User: Which surface does this nanobody cover on its target, a DUF465 domain-containing protein from an Acidobacteriota bacterium?

Target: MAVDTESIEALFPKNGELRELSVEHHKLDERLEELTKRHFLSKPEQVEQTNLKKLKLKIKDRIESIVREHRSDTVASGE

Starting nanobody: QVQLVESGGGSVQAGGSLRLSCAASGNTRFIYGMGWFRQAPGKEREGVAALSTNSGTTYYADSVKGRFTVSLDNAKNTVYLQMNSLKPEDTALYYCAASRSLNTRGLLEEGAYDYWGQGTQVTVSA

This is the structural model for those sequences.
């Protein structure tokens, strides 16, 4: 499930963890973009790229979980 | 948000060894660099050893290369400084530091760090 930026930002006032995750996700994107632009990566840079991709995925999964939890809380409250 | 607590300092004779530990607690998942600094009385604080938590790359000041080893235990969120062949010149208050920056250049520079421990004293007698 894809969660768009506008939907996530709407939750920032209510969820400090979500704001932090979004900031870190952006930082990881910037660093990964820098590594992708390089013609050649050293072995430590290859390790970094792999680890940052894994971390980015974990952050995405956590963001989606938080958004999904927010939707579930709203439905449960309405019931 | 991140707290750093050093331990393992003490007094040893020249030629001896010590192992410093720095336990990190709090929101540590976005710590991308960790390092050790030291300050002798009347001197500027200087970088000693550091590592990137994402690449595993290590950095050392020239004065300690071959004698000190920095390492990380991710399971314990603890960074270590193994100090061998200690000299009286190594006498200082040793600080642990942690960085939220993904730019690992300059991890031996104070400016790279966002969180600092209170320090642990290392004294090396002749």
């Amino acid at each position: 499930m894809a969660v768009d930026t506008e939907s996530i930002e709407a939750l920032f006032p209510k969820n400090g963890e979500l704001r932090e995750l979004s900031v870190e996700h952006h930082k990881l994107d910037e660093r990964l973009e820098e590594l992708t632009k390089r013609h050649f990566l050293s072995k430590p840079e290859q390790v970094e790229q792999t680890n940052l991709k894994k971390l980015k995925l974990k952050i995405k999964d956590r963001i989606e979980s938080i958004v999904r939890e927010h939707r579930s809380d709203t439905v449960a409250s309405g019931e | 948000q991140v707290q750093l607590v050093e331990s393992g300092g003490g007094s040893v004779q020249a030629g001896g060894s010590l192992r410093l530990s720095c336990a990190a607690s709090g929101n540590t998942r976005f710590i991308y660099g960790m390092g050790w600094f030291r300050q002798a009385p009347g001197k500027e604080r200087e970088g000693v050893a550091a590592l990137s938590t994402n690449s595993g790359t290590t950095y050392y000041a020239d004065s300690v290369k071959g004698r000190f080893t920095v390492s990380l235990d991710n399971a314990k969120n603890t960074v270590y400084l193994q100090m061998n062949s200690l000299k009286p010149e190594d006498t200082a208050l040793y600080y642990c530091a942690a960085s939220r920056s993904l730019n690992t250049r300059g991890l031996l520079e104070e400016g790279a760090y966002d969180y600092w421990g209170q320090g642990t004293q290392v004294t090396v007698s002749a």

Model: It covers a helical surface where the target's Leu28, Leu52, Ile59 and Pro44 lie among charged residues such as Glu20, Glu24 and Lys27. All structures and binding effects described here are computed predictions, not laboratory measurements. Numbering is sequential along each chain, with no antibody scheme. Each variant is built on and compared with the template, meaning the best design so far.

User: What happens with F30I, S55G and L102N together?

Model: The binder's Phe30 in CDR1 rests on target Glu20, Glu24 and Ile59, and Ser55 in CDR2 meets target Pro44. Leu102 in CDR3 lies against target Lys27, Leu28, Arg31 and Leu52. The variant ranks far worse. It has no reliable pose, perhaps because nonpolar contact is lost, but no single replacement can be blamed.

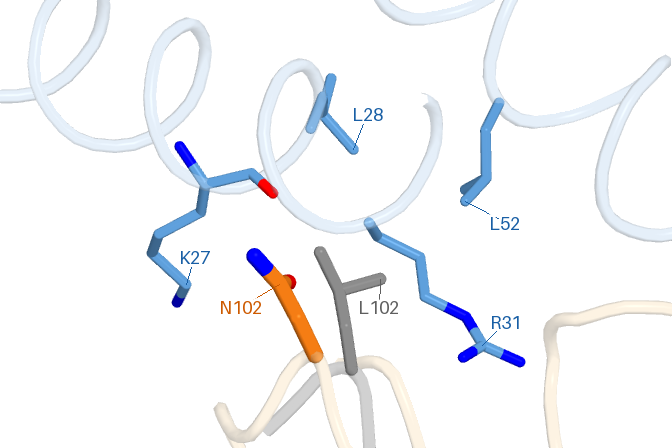
L102N is overlaid on the template's pose near target Lys27, Leu28, Arg31 and Leu52, with the old side chain gray, the new one orange and target residues blue. The close-ups each come from a single predicted structure, whose polar contacts are dashed; the text goes by what most predictions agree on, which may be fewer bonds.

User: What about T53I?

Model: Thr53 in CDR2 has no consistent contact with the target. Predicted binding is much weaker. The binder's placement becomes uncertain, which the contacts do not explain.

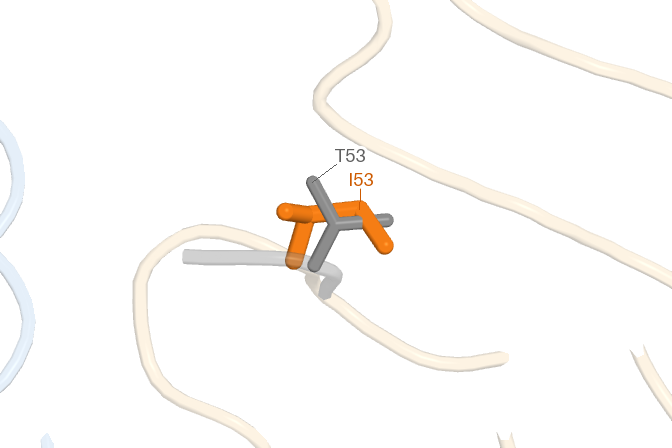
T53I is overlaid on the template's pose, with no target residue near enough to draw.

User: And T57V?

Model: Thr57 in CDR2 only grazes target Pro44. This variant ranks better and becomes the template. Val57 settles against Pro44, and binder Phe30 gains contact with target Leu55. Valine has a methyl where threonine has a hydroxyl, which probably suits the nonpolar proline ring.

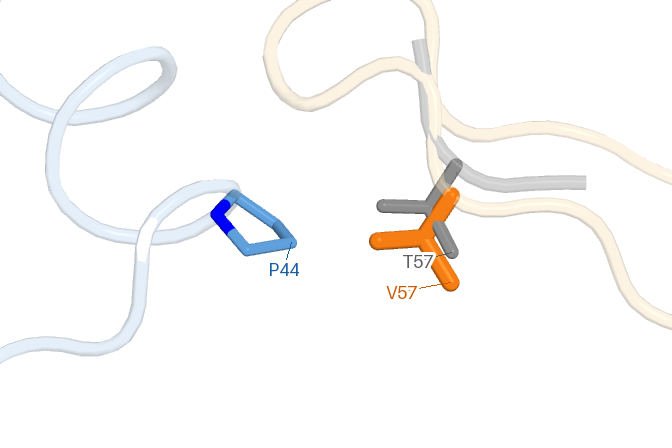
T57V is shown beside target Pro44.

User: How does S55T fare?

Model: The binder's Ser55 also sits against target Pro44. Predicted affinity decreases. Thr55 keeps that contact and adds target Glu48, so touching more of the target is not necessarily a gain. The branched side chain may fit this part of the loop less comfortably.

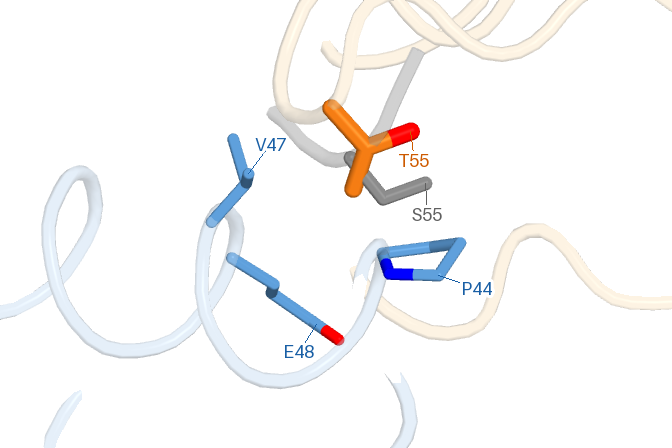
S55T is shown with target Pro44, Val47 and Glu48.

User: What do Y32H, S55Y and L102P do together?

Model: Tyr32 in CDR1 hydrogen-bonds to target Glu24 and touches Leu28 and Leu55. Binder Ser55 meets target Pro44, while binder Leu102 covers target Lys27, Leu28 and Leu52. The combination is expected to hurt greatly. No dependable complex emerges. Proline could distort CDR3, histidine could fall short of Glu24, or tyrosine could crowd CDR2, but these effects cannot be separated.

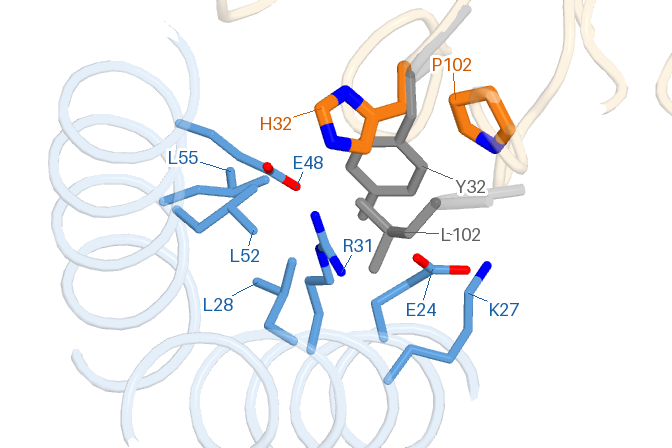
L102P and Y32H are overlaid on the template's pose near target Glu24, Lys27, Leu28, Leu52 and Leu55.

User: What does R29F do?

Model: Arg29 in CDR1 forms a salt bridge with target Glu17. With phenylalanine there, the design ranks far worse. Its pose is too uncertain to assign contacts. The lost charge pair, a poor fit of the rigid ring, or both may be responsible.

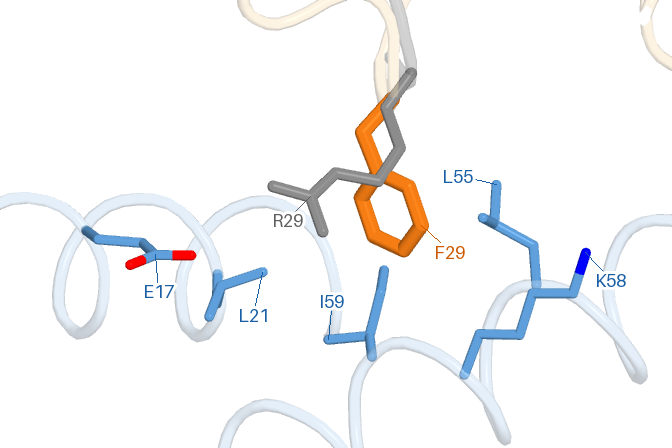
R29F is shown with target Glu17, Leu21, Leu55, Lys58 and Ile59.

User: And S55N?

Model: In the template, binder Ser55 contacts target Pro44. Predicted affinity decreases sharply. The nanobody finds no clear placement. Asparagine and threonine are both polar and both larger than serine, so their results suggest limited room here.

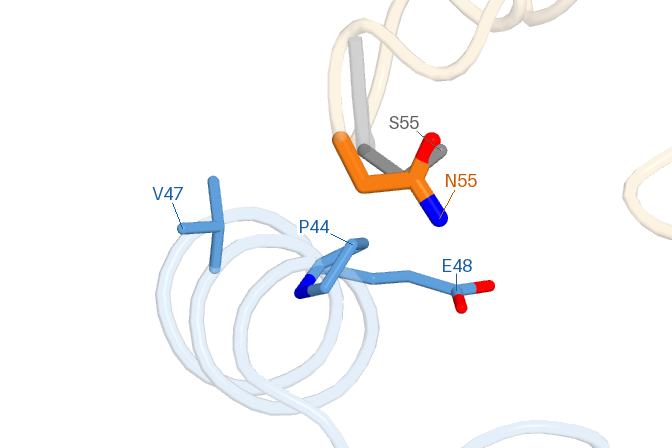
S55N is overlaid on the template's pose beside target Pro44, Val47 and Glu48.

User: What is predicted for F30R?

Model: The binder's Phe30 lies among target Glu20, Leu21, Glu24, Leu55 and Ile59. Much weaker binding is predicted. There is no trustworthy pose. Although arginine might seem to complement the glutamates, the site probably depends on a nonpolar ring covering the leucines and isoleucine.

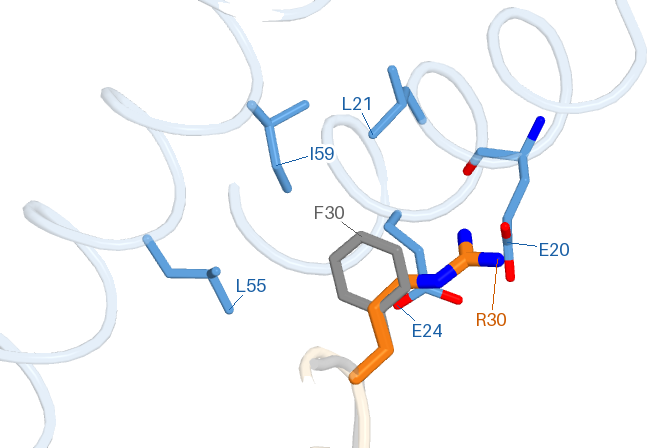
F30R is overlaid on the template's pose among target Glu20, Leu21, Glu24, Leu55 and Ile59.

User: How about R100F?

Model: Arg100 in CDR3 forms salt bridges with target Glu20 and Glu24. It also has a backbone hydrogen bond with target Lys27, whose positive charge lies close to its own. The replacement is expected to hurt badly. The binding arrangement is left unresolved. Phenylalanine removes any repulsion from the lysine, but losing both salt bridges likely costs much more.

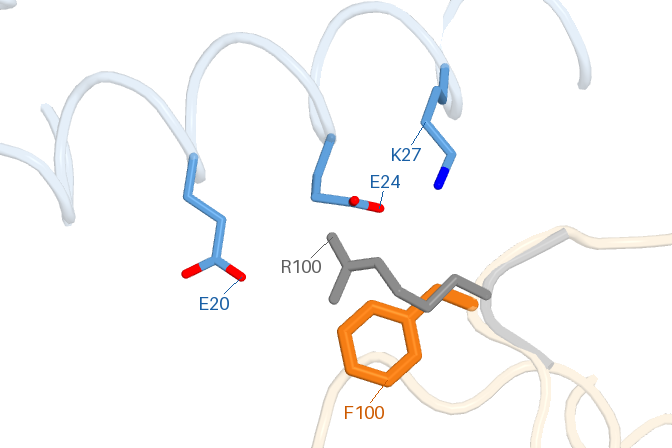
R100F is overlaid on the template's pose near target Glu20, Glu24 and Lys27.

User: What if N27Y, S55T and L102H are combined?

Model: Asn27 in CDR1 hydrogen-bonds to target Glu20. Binder Ser55 touches target Pro44, and binder Leu102 touches target Lys27, Leu28 and Leu52. This variant ranks far below the template. No credible pose is found. S55T is already unfavorable alone, and the other replacements may add to that by disturbing a hydrogen bond and a nonpolar patch.

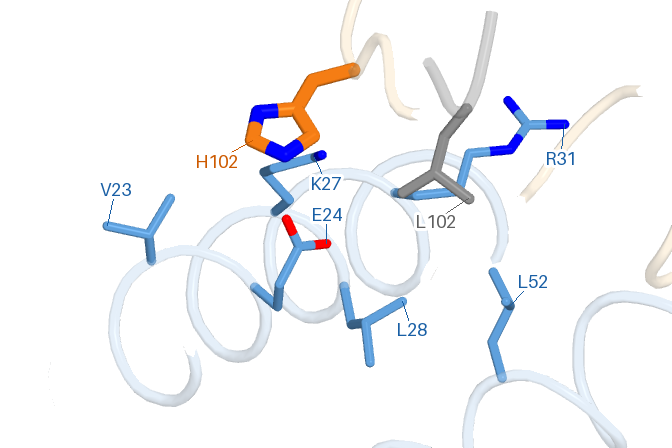
L102H is overlaid on the template's pose near target Lys27, Leu28, Arg31 and Leu52.

User: What comes of N54L?

Model: Asn54 in CDR2 makes a backbone hydrogen bond with target Asn51 and touches Leu52. Predicted affinity increases, and Leu54 joins Val57 in the template. Leucine keeps both interactions and adds contact with target Glu48. A backbone bond can survive a side-chain change, and leucine probably suits Leu52 and the carbon stem of Glu48 better. The gain comes even though binder Phe30 loses target Leu55 and binder Leu102 loses target Leu52.

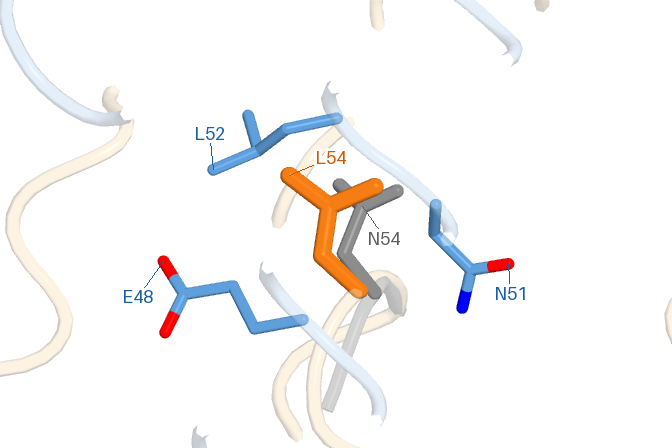
N54L is shown with target Glu48, Asn51 and Leu52.

User: And Y32F?

Model: Binder Tyr32 hydrogen-bonds to target Glu24 and leans on Leu28 and Leu55. Predicted binding is weaker. Phe32 still meets both leucines but loses the bond to Glu24, and binder Arg100 loses its backbone bond with target Lys27. Since only a hydroxyl is removed, that group likely helps hold this polar network together.

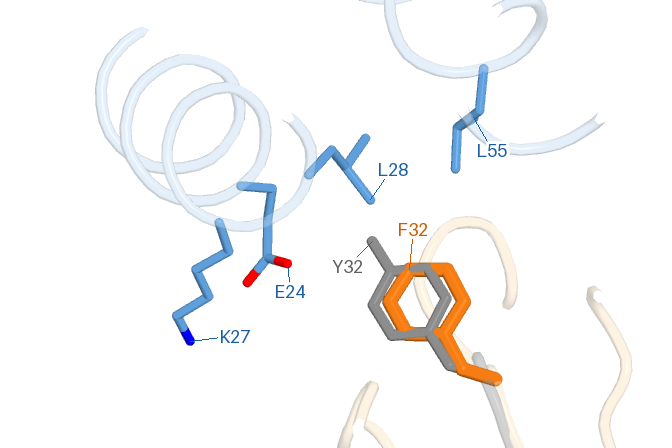
Y32F is shown with target Glu24, Lys27, Leu28 and Leu55.

User: How do N27H, L54D and S55F fare as a set?

Model: Binder Asn27 now only brushes target Glu20. Binder Leu54 contacts target Glu48 and Leu52 and has its backbone bond with Asn51, while binder Ser55 meets target Pro44. The set ranks far worse. Its contacts cannot be read reliably. Aspartate may repel Glu48 and phenylalanine may be too large at position 55, though neither is isolated here.

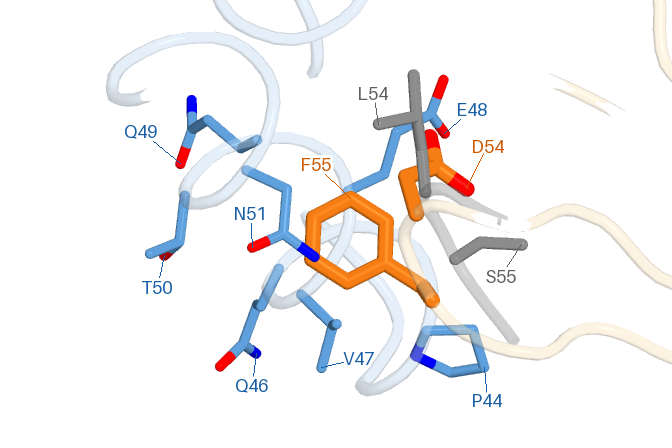
L54D and S55F are overlaid on the template's pose near target Pro44, Val47, Glu48 and Asn51.

User: What about N103D?

Model: Asn103 in CDR3 makes no lasting contact with the target. Predicted affinity is essentially unchanged, so the template keeps asparagine. Asp103 makes no steady contact either, which probably explains why the added charge matters little.

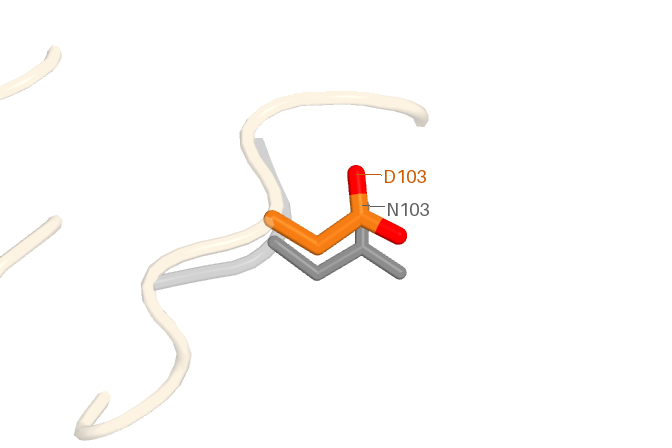
N103D is shown, with no target residue close enough to draw.

User: What happens with R29K, R100I and L102M?

Model: Binder Arg29 pairs with target Glu17. Binder Arg100 pairs with target Glu20 and Glu24 and has its backbone bond with Lys27, and binder Leu102 rests on target Lys27 and Leu28. Together the replacements are expected to hurt severely. The variant has no well-defined pose. Losing the charge at position 100 is a plausible cause, given R100F, but the others may contribute.

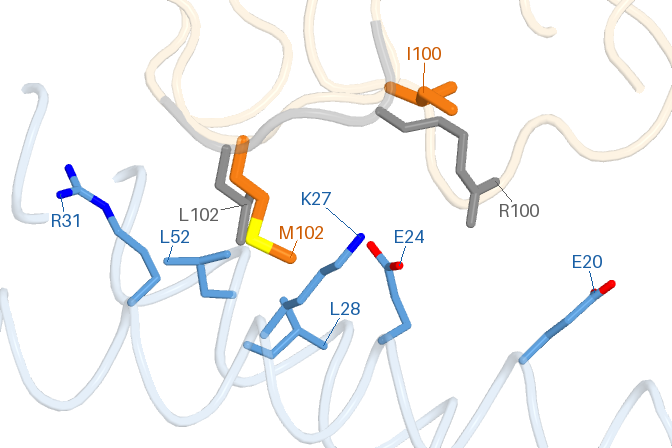
L102M and R100I are shown with target Glu20, Glu24, Lys27 and Leu28.

User: And F30H?

Model: Binder Phe30 currently touches target Glu20, Leu21, Glu24 and Ile59. Predicted binding is far weaker. His30 retains only Glu24, against which binder Tyr32 now also rests. As with arginine, a more polar side chain seems unable to replace the phenyl ring against Leu21 and Ile59.

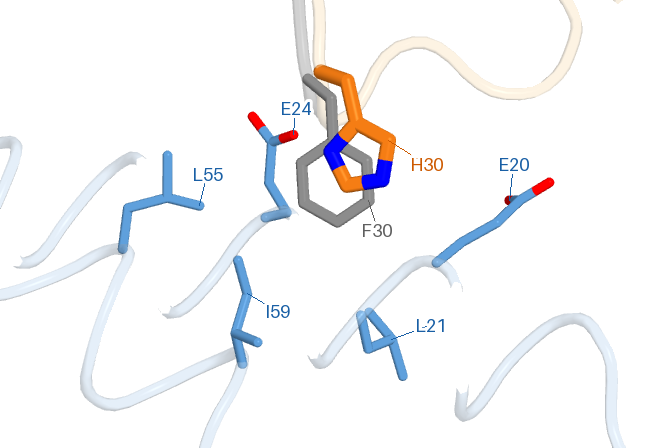
F30H is shown among target Glu20, Leu21, Glu24, Leu55 and Ile59.

User: What do R29M, T53I and N103D do together?

Model: Binder Arg29 has its salt bridge with target Glu17, while binder Thr53 and Asn103 have no stable target contacts. The variant ranks better, and all three replacements enter the template. Met29 gives up the salt bridge and lies against target Leu55 and Lys58, while Ile53 and Asp103 still lack steady contacts. Flexible methionine may fit that patch in a way phenylalanine cannot, but no variant tests it alone. The contacts do not explain why T53I, so unfavorable in the starting design, is tolerated here.

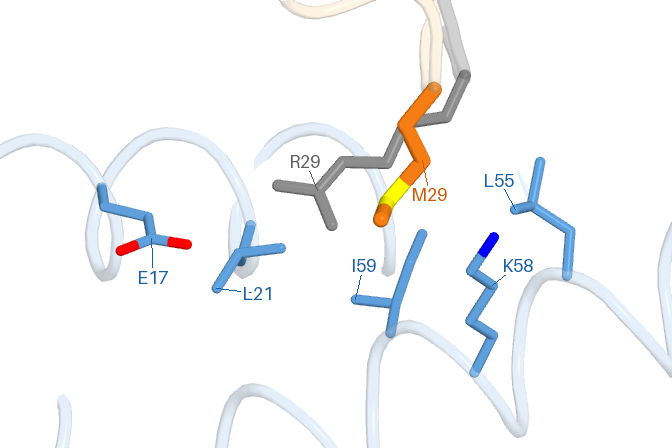
R29M is shown with target Glu17, Leu21, Leu55, Lys58 and Ile59.

User: Which design is best overall?

Model: It is the one carrying R29M, T53I, N54L, T57V and N103D. It ranks far better than the start, and its predicted interface is moderately certain.

Final nanobody: QVQLVESGGGSVQAGGSLRLSCAASGNTMFIYGMGWFRQAPGKEREGVAALSILSGVTYYADSVKGRFTVSLDNAKNTVYLQMNSLKPEDTALYYCAASRSLDTRGLLEEGAYDYWGQGTQVTVSA

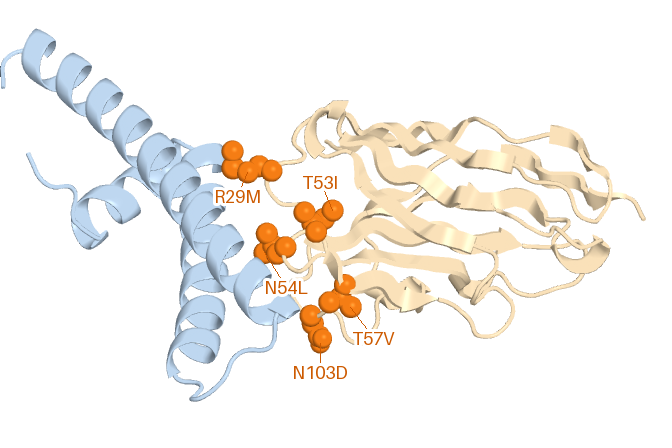
The whole final complex is shown with the target pale blue, the binder pale orange and side chains that differ from the start as orange spheres.

User: What does this target want from a binder?

Model: The predictions favor a polar anchor with nonpolar contacts around it. The anchor is a positive side chain at binder position 100, where arginine pairs with target Glu20 and Glu24, along with the hydroxyl of binder Tyr32 bonding to Glu24. Beside it, binder Phe30 supplies a nonpolar ring for target Leu21 and Ile59.

Elsewhere they favor aliphatic side chains: binder Leu54 on target Leu52, and binder Val57 on target Pro44, with a small serine kept at binder position 55. Binder Met29 on target Leu55 and Lys58, and binder Leu102 on target Lys27 and Leu28, fit the same pattern, although their support comes only from combined replacements.

In the binder, the predictions argue against polar or charged residues at position 30, removing the hydroxyl at 32 or the charge at 100, enlarging 55, placing phenylalanine at 29, and introducing isoleucine at 53 on its own.